Interviewer: The target is the copper chaperone PCu(A)C from Saccharobesus litoralis: MKNKETNLKSLFLYPLLKAFGCCLALVSSLAWANLTFENAHVRLLPPNVKNTAAFVSITNTGQEGICLVKAWGDKSQTVEFHDHIMQNDMMKMVHVPRVHIAAGETVTLQSGSLHLMLLNLTEKLKLGDSVTFTLEDDTEKRYTFSATVEKVQSSVSHGHKHHHH

The starting minibinder is: SELKEKLEKALEIAKKLAEDEDLDEEKLKKRREELIDLVEEILNEIFPDNGEIDKEMVKILEELEQYLDDEELKAAVREFVALYRELKQ

Here is the predicted structure of the unmutated complex.
């Protein structure tokens, strides 16, 4: 009545199966991060201007659509999604209550289109400062990214003049 | 509109600065400060949701930018004018 070899194999198999199951669960949990953020920056404006904009490319790397409905930042009282409309030669900035990003889609927040608006800055921004944003979707899931304060750059066009007196 | 009136006032101050530049230094400094304050107030109105800008206001902003000597303020005004024109297309 001695089954040493059978019992020894059974004894090692259960711990290995449990450890493998735990690793699979951990890997599955990591696969749920669904937004990536690229080229995030905040417009530097003169110190007494209390409102500014932020820009970022947002990619939905998941398999389901995501609808963003709230935003916050660590440097302003309010952060909102805004866009521009043109009516009868009148430009108007409007609050956008929902931003939908389809599975695999990139939505680019940029000047002249959909963007983040920072309302009532709580400190003066300096070139190179970091601003942290939190976005929330309609399932109350939250996503965080950092943006750098930059000067607005236009394409450089310069003429060299030769002036002789 | 109230915003248009502020723009017209800012342009008027800017033109008076150009005409009186060779005069009293204290007066010139005060007028420059007044212009800067008014342009900053205008920018604070046009960047929130209630900022409505028409073609004539953009013309005033464009002309006003030429009188500003603060590079950050000039860049902000220039960017807004460019935004309007991009959307108009």
């Amino acid at each position: 009545m001695k089954n040493k070899e059978t019992n020894l194999k059974s004894l090692f198999l259960y711990p290995l199966l449990k450890a493998f199951g735990c690793c699979l669960a951990l890997v599955s949990s990591l696969a749920w991060a669904n937004l990536t953020f690229e080229n995030a920056h905040v417009r530097l404006l003169p110190p007494n201007v209390k409102n500014t904009a932020a820009f970022v490319s947002i990619t939905n790397t998941g398999q389901e659509g995501i609808c963003l409905v709230k935003a916050w930042g660590d440097k302003s009282q309010t952060v909102e999604f805004h866009d521009h409309i043109m009516q009868n030669d009148m430009m108007k900035m409007v609050h956008v209550p929902r931003v939908h990003i389809a599975a695999g889609e990139t939505v680019t927040l940029q000047s002249g289109s959909l963007h983040l608006m920072l309302l009532n800055l709580t400190e003066k921004l300096k070139l190179g400062d970091s601003v942290t944003f939190t976005l929330e979707d309609d399932t109350e899931k939250r996503y965080t990214f950092s943006a750098t304060v930059e000067k607005v750059q236009s394409s450089v066009s310069h003429g060299h003049k030769h002036h002789h007196h | 509109s109230e915003l248009k009136e502020k723009l017209e006032k800012a342009l008027e101050i800017a033109k008076k600065l150009a005409e009186d530049e060779d005069l009293d230094e204290e007066k010139l400094k005060k007028r420059r400060e007044e212009l800067i304050d008014l342009v900053e107030e205008i920018l604070n109105e046009i960047f929130p949701d209630n900022g409505e800008i028409d073609k004539e206001m953009v013309k005033i902003l464009e002309e006003l930018e030429q009188y500003l000597d603060d590079e950050e303020l000039k860049a902000a005004v220039r960017e807004f004018v460019a935004l309007y024109r991009e959307l108009k297309q």

Designer: All structures and outcomes discussed here come from computational prediction rather than measurement, and real binding may differ.

Interviewer: The first round changes binder Glu72 to Arg and Glu79 to Lys, both in helix 4. Glu72 rests against target Pro46, while Glu79 touches Val152 and forms a salt bridge with Arg43. What happens?

Designer: The pair comes out far behind in the prediction, with no reliable binding arrangement. Placing a positive lysine beside target Arg43 is a plausible cause, though either charge reversal could contribute.

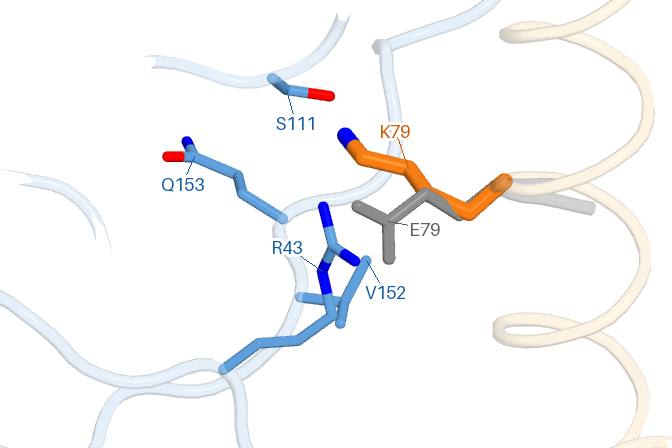
Glu79 to Lys near target Arg43 and Val152, with the old side chain gray, the new one orange and target residues blue. Dashes in these pictures mark polar contacts in a single prediction; only those that persist from model to model count as bonds in the text.

Interviewer: What about Gly51 to Asp with Leu87 to Arg? Gly51, in the binder's strand, grazes target Met91, Lys92 and Met93. Leu87, in helix 4, lies against target His84 and Met91.

Designer: Together they are predicted to be severely damaging. The binder's placement becomes uncertain. Both mutations bring charge near the target's methionines, which probably prefer nonpolar neighbours.

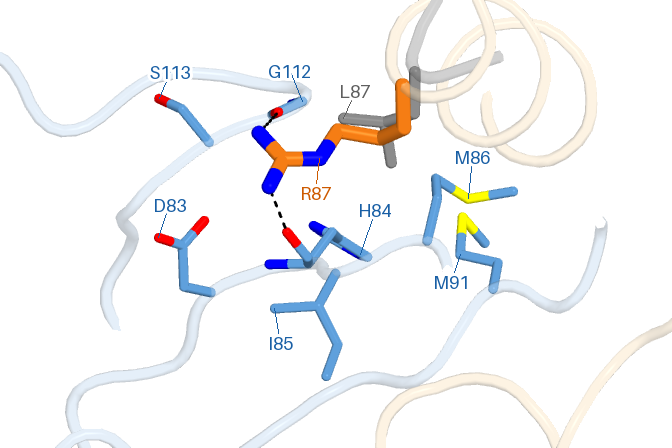
Leu87 to Arg near target His84, Met86 and Met91.

Interviewer: Next come Ile53 to Phe and Glu72 to Lys. Ile53, in the strand, makes a backbone hydrogen bond with target Met91, and Glu72 touches target Pro46.

Designer: This variant comes out behind in the prediction, and no convincing complex emerges. A bulky ring might disturb the backbone pairing, or lysine might be unwelcome near target Lys151.

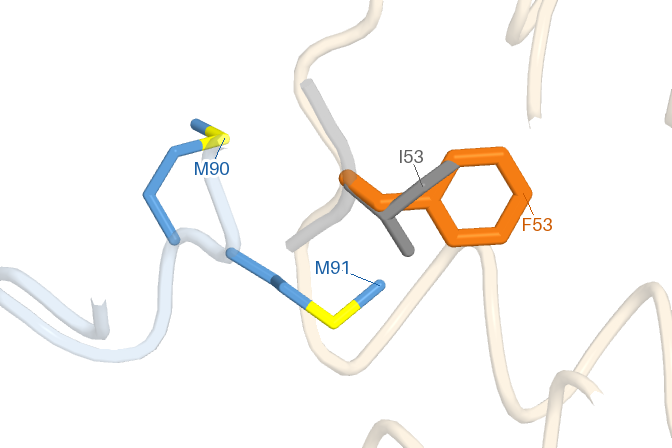
Ile53 to Phe beside target Met90 and Met91.

Interviewer: And Glu40 to Val with Ala76 to Lys? Glu40, in helix 2, hydrogen bonds to target Asn48. Ala76, in helix 4, only brushes target Leu45 and Pro46.

Designer: The prediction puts that far behind, so the starting design remains the parent sequence. There is no dependable placement to inspect, but valine cannot make the side-chain hydrogen bond, and lysine would bring charge to a nonpolar patch.

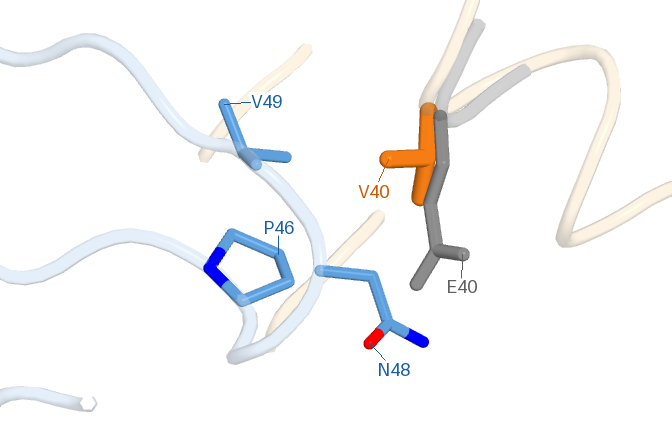
Glu40 to Val near target Pro46, Asn48 and Val49, with the variant overlaid on the earlier design's pose.

Interviewer: Suppose Glu72 to Asp is combined with Ala76 to Ile, the same binder positions near target Pro46 and Leu45?

Designer: That is predicted to be advantageous and becomes the parent sequence. Asp72 forms a salt bridge with target Lys151, and Ile76 nestles against target Leu45 and Val152. Isoleucine probably fills hydrophobic space that alanine leaves empty, although the two mutations' contributions cannot be separated.

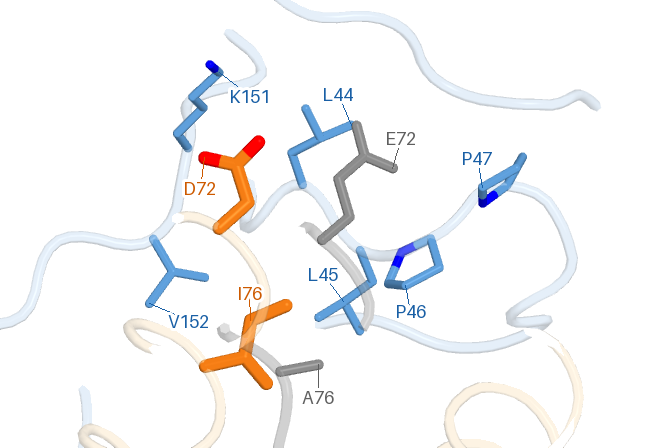
Ala76 to Ile and Glu72 to Asp among target Leu45, Pro46, Lys151 and Val152.

Interviewer: Now take Ile53 to Val and Ala75 to Leu. Ile53 both pairs with and leans on target Met91, while Ala75, in helix 4, touches target Val152.

Designer: The combination falls far behind in the prediction. The binder docks differently, with Val53 at target Pro46 and Asn48, and Leu75 at target Gly112. Leucine may be too large for the original fit, but this round alone cannot establish that.

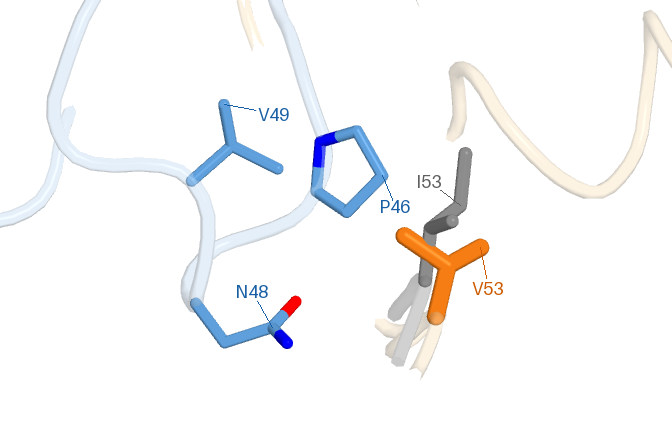
Ile53 to Val near target Pro46, Asn48 and Val49, with the old binder overlaid on the new pose.

Interviewer: How do Ile76 to Asn and Arg78 to Thr fare? On helix 4, Ile76 contacts target Leu45 and Val152, and Arg78 just reaches target Ser154.

Designer: They are predicted to be very damaging. Asn76 keeps target Leu45 but loses Val152, and Thr78 has no consistent partner. A polar amide probably suits that hydrophobic patch poorly.

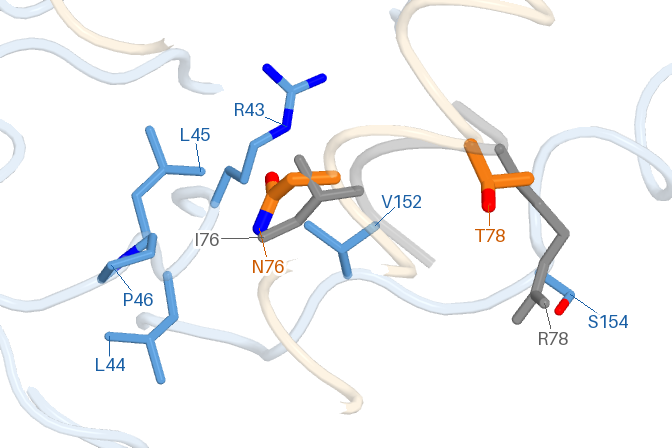
Ile76 to Asn and Arg78 to Thr with target Leu45, Pro46, Val152 and Ser154.

Interviewer: What if the only mutation is Arg78 to His, at that glancing contact with target Ser154?

Designer: It is predicted to be tolerated, with no real change, and the parent sequence stays. His78 makes no lasting contact with the target. Arginine thus seems dispensable, which points toward Asn76 as the previous round's problem.

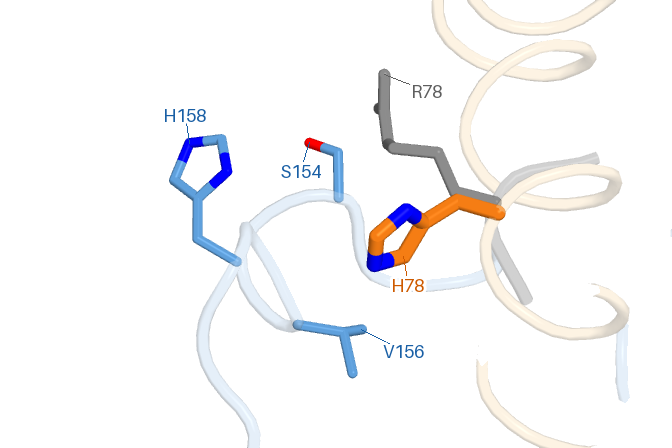
Arg78 to His near target Ser154, Val156 and His158.

Interviewer: Consider Leu43 to Gln with Phe80 to Tyr. Leu43, in helix 2, sits against target Pro46 and Val49. Phe80, in helix 4, lightly touches target Arg43 and Met91.

Designer: This pair comes out far behind in the prediction. Gln43 retains only target Val49, Tyr80 rests on target Met91, and binder Glu40 loses its bond to the backbone of target Asn48. Poorer hydrophobic cover of that loop may be responsible, though the added hydroxyl could also matter.

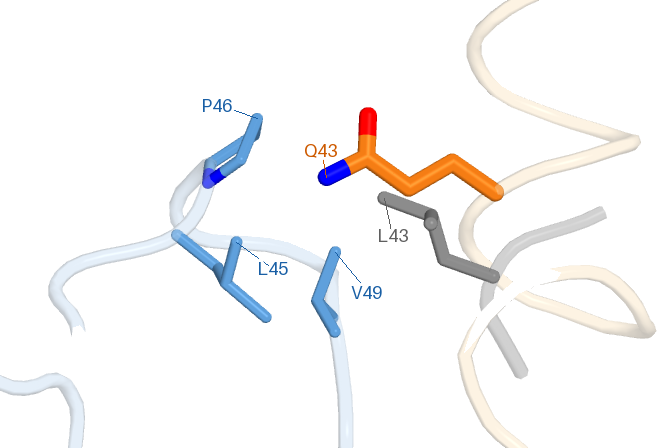
Leu43 to Gln beside target Leu45, Pro46 and Val49.

Interviewer: Further along helix 4 are Glu86 to Lys and Leu87 to Val. Glu86 has no regular partner, while Leu87 touches target His84, Met86 and Met91.

Designer: These come out ahead in the prediction, and both enter the parent sequence. Lys86 hydrogen bonds to the backbone of target Ser111, while Val87 keeps leucine's partners and adds target Gly112. The gain could reflect the new hydrogen bond donor, a neater fit by valine, or both.

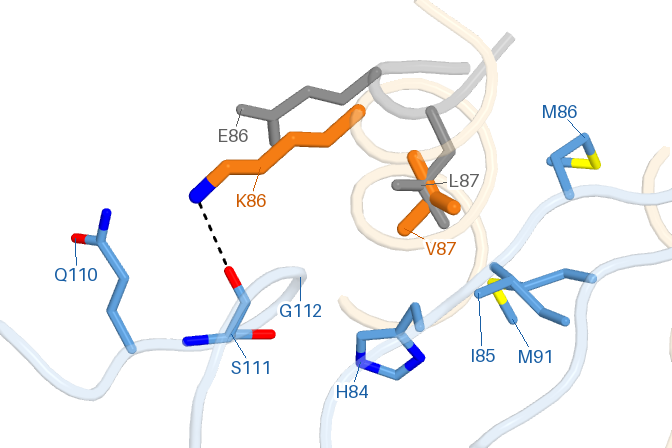
Leu87 to Val and Glu86 to Lys with target His84, Met86, Met91, Ser111 and Gly112.

Interviewer: What about Glu40 to Leu and Gly51 to Trp? Glu40 touches target Pro46 and Val49 and hydrogen bonds to Asn48 at both side chain and backbone. Gly51 skims target Met91 through Met93.

Designer: The predicted effect is strongly damaging. Leu40 keeps only target Pro46, while Trp51 lies on target Met91 and Met93. The lost hydrogen bonds may outweigh the added packing, or the strand may need glycine's small size.

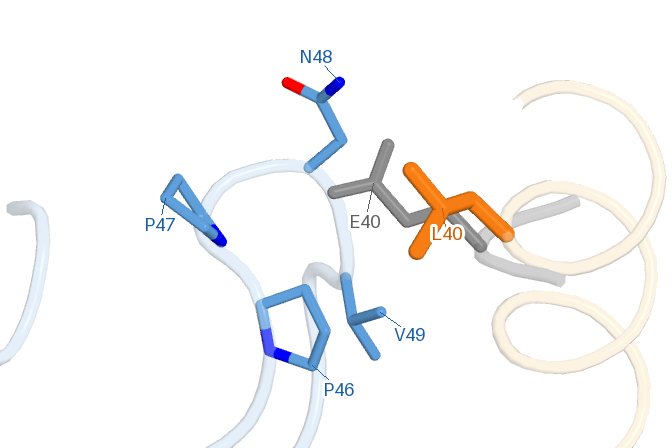
Glu40 to Leu beside target Pro46, Asn48 and Val49.

Interviewer: Another round pairs Glu21 to Pro with Ile53 to Val. Glu21 is in a binder loop without a stable target contact, and Ile53 pairs with target Met91.

Designer: The variant comes out about level in the prediction and is not kept. Pro21 stays off the target, and Val53 preserves the backbone bond. Since valine is accommodated here, Leu75 looks the likelier cause of the earlier change in docking.

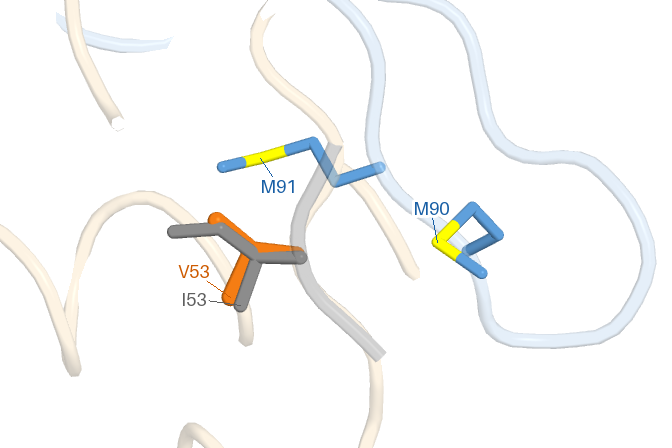
Ile53 to Val next to target Met90 and Met91.

Interviewer: And Leu83 to His alone? This helix 4 leucine lies against target His84 and Met91.

Designer: That is predicted to be highly damaging. His83 hydrogen bonds to target His84 and the backbone of Gly112, but leaves Met91. The new bonds probably fail to repay the cost of burying a polar ring and giving up a hydrophobic contact.

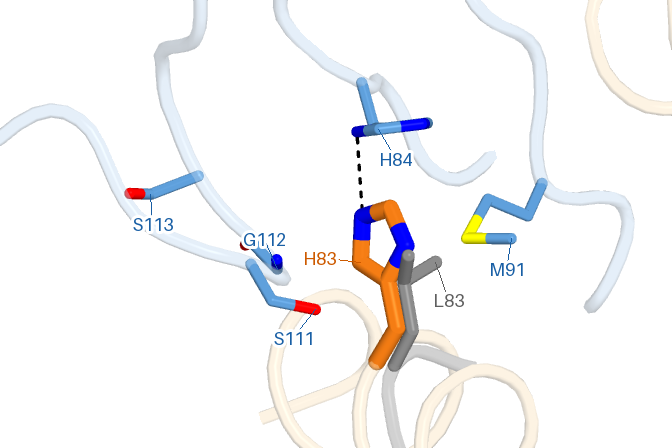
Leu83 to His among target His84, Met91, Ser111 and Gly112.

Interviewer: Next are Asp54 to Asn and Ile76 to Gln. Asp54, in the strand, touches target Met90, and Ile76 covers target Leu45, Pro46 and Val152.

Designer: In the prediction they come out far behind. Both positions keep their neighbours, although binder Glu40 and Asp72 lose some contacts. As with asparagine, a polar side chain at binder position 76 is suspect, but Asn54 cannot be excluded.

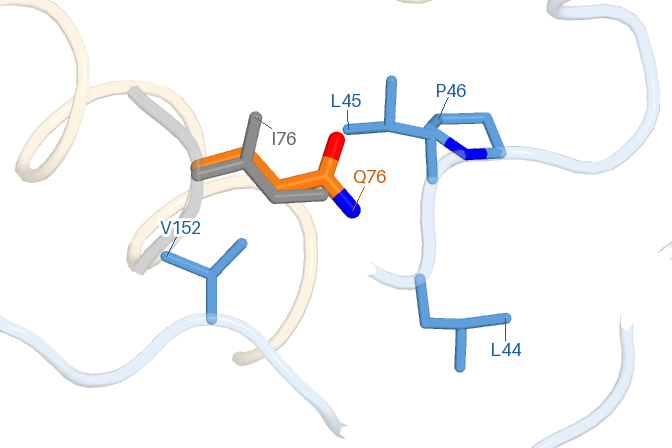
Ile76 to Gln against target Leu45, Pro46 and Val152.

Interviewer: What does Lys74 to Arg do? This helix 4 lysine has no persistent contact with the target.

Designer: It is predicted to be neutral, and the parent sequence is unchanged. Arginine finds no partner either, so exchanging one positive side chain for another presumably matters little here.

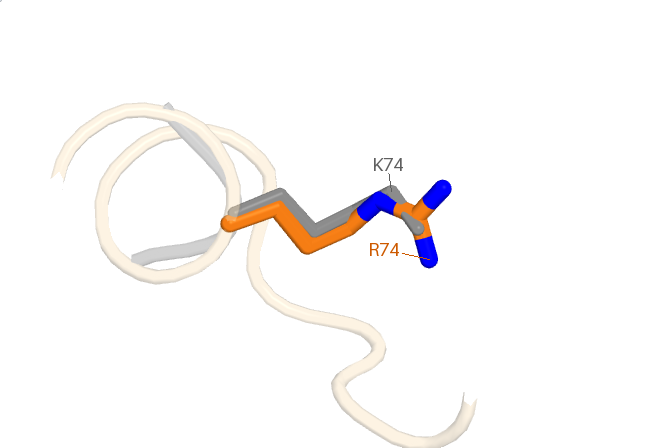
Lys74 to Arg, with no target residue near enough to be drawn.

Interviewer: How about Phe47 to Asn in helix 2, where the ring rests on target Leu45 and Met93?

Designer: The mutation is predicted to be tolerated, about even with the parent sequence, and is not carried forward. Asn47 touches target Met117 and hydrogen bonds to the backbone of target Asn51. That bond may compensate for the ring's lost packing.

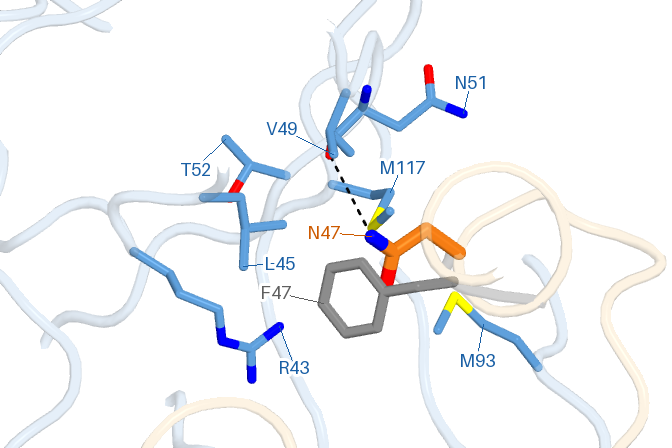
Phe47 to Asn among target Leu45, Asn51, Met93 and Met117.

Interviewer: Then take Glu52 to Asp and Glu79 to Phe. Glu52, in the strand, forms a salt bridge with target Lys92. Glu79 forms one with target Arg43 and hydrogen bonds to Ser111.

Designer: They land far behind in the prediction. Both new residues still touch those partners, but the salt bridges and hydrogen bond disappear. Aspartate may be too short and phenylalanine has no charge, so either could account for the loss.

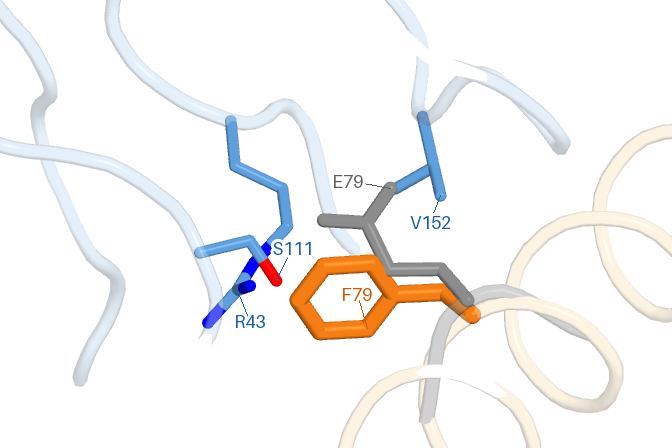
Glu79 to Phe near target Arg43, Ser111 and Val152.

Interviewer: And Leu83 to Ile, where the binder's leucine meets target His84 and Met91?

Designer: It comes out ahead in the prediction and joins the parent sequence. Ile83 keeps both partners and adds target Gly112, while binder Asp49 gains a hydrogen bond to target His82. Isoleucine's earlier branching probably fits better while preserving the nonpolar character that histidine lacks.

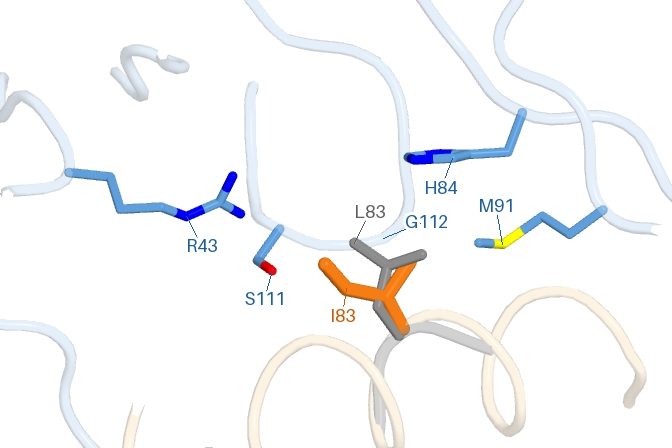
Leu83 to Ile among target His84, Met91 and Gly112.

Interviewer: Which design is best overall?

Designer: The one carrying Glu72 to Asp, Ala76 to Ile, Leu83 to Ile, Glu86 to Lys and Leu87 to Val. It comes out far ahead of the start in the prediction, with a confidently modelled interface. Its sequence is: SELKEKLEKALEIAKKLAEDEDLDEEKLKKRREELIDLVEEILNEIFPDNGEIDKEMVKILEELEQYLDDEDLKAIVREFVAIYRKVKQ

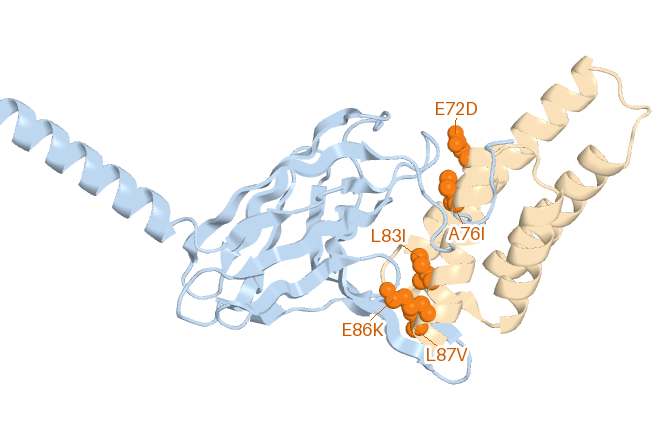
The whole final complex, with the target pale blue, the binder pale orange and side chains that differ from the start as orange spheres.

Interviewer: So what does this target want from a binder?

Designer: The predictions favor branched nonpolar side chains along helix 4: Ile76 against target Leu45, Pro46 and Val152, and Ile83 and Val87 against target His84 and Met91. Of these, only Ile83 has its benefit isolated. Around them, the predictions favor complementary charges, with binder Glu52, Asp72 and Glu79 facing target Lys92, Lys151 and Arg43 respectively, and binder Lys86 bonding to the backbone of target Ser111. Binder Glu40 and Leu43 hold the target loop from Pro46 to Val49, while Ile53, or valine there, pairs with the backbone of target Met91.

Binder positions 21, 47, 74 and 78 show some freedom. The predictions disfavor polar residues at binder positions 76 and 83. Judging from paired mutations, they also argue against losing the glutamates at 40, 52 and 79, adding bulk at 51, 53 or 75, and putting polarity or charge at 43 or 87.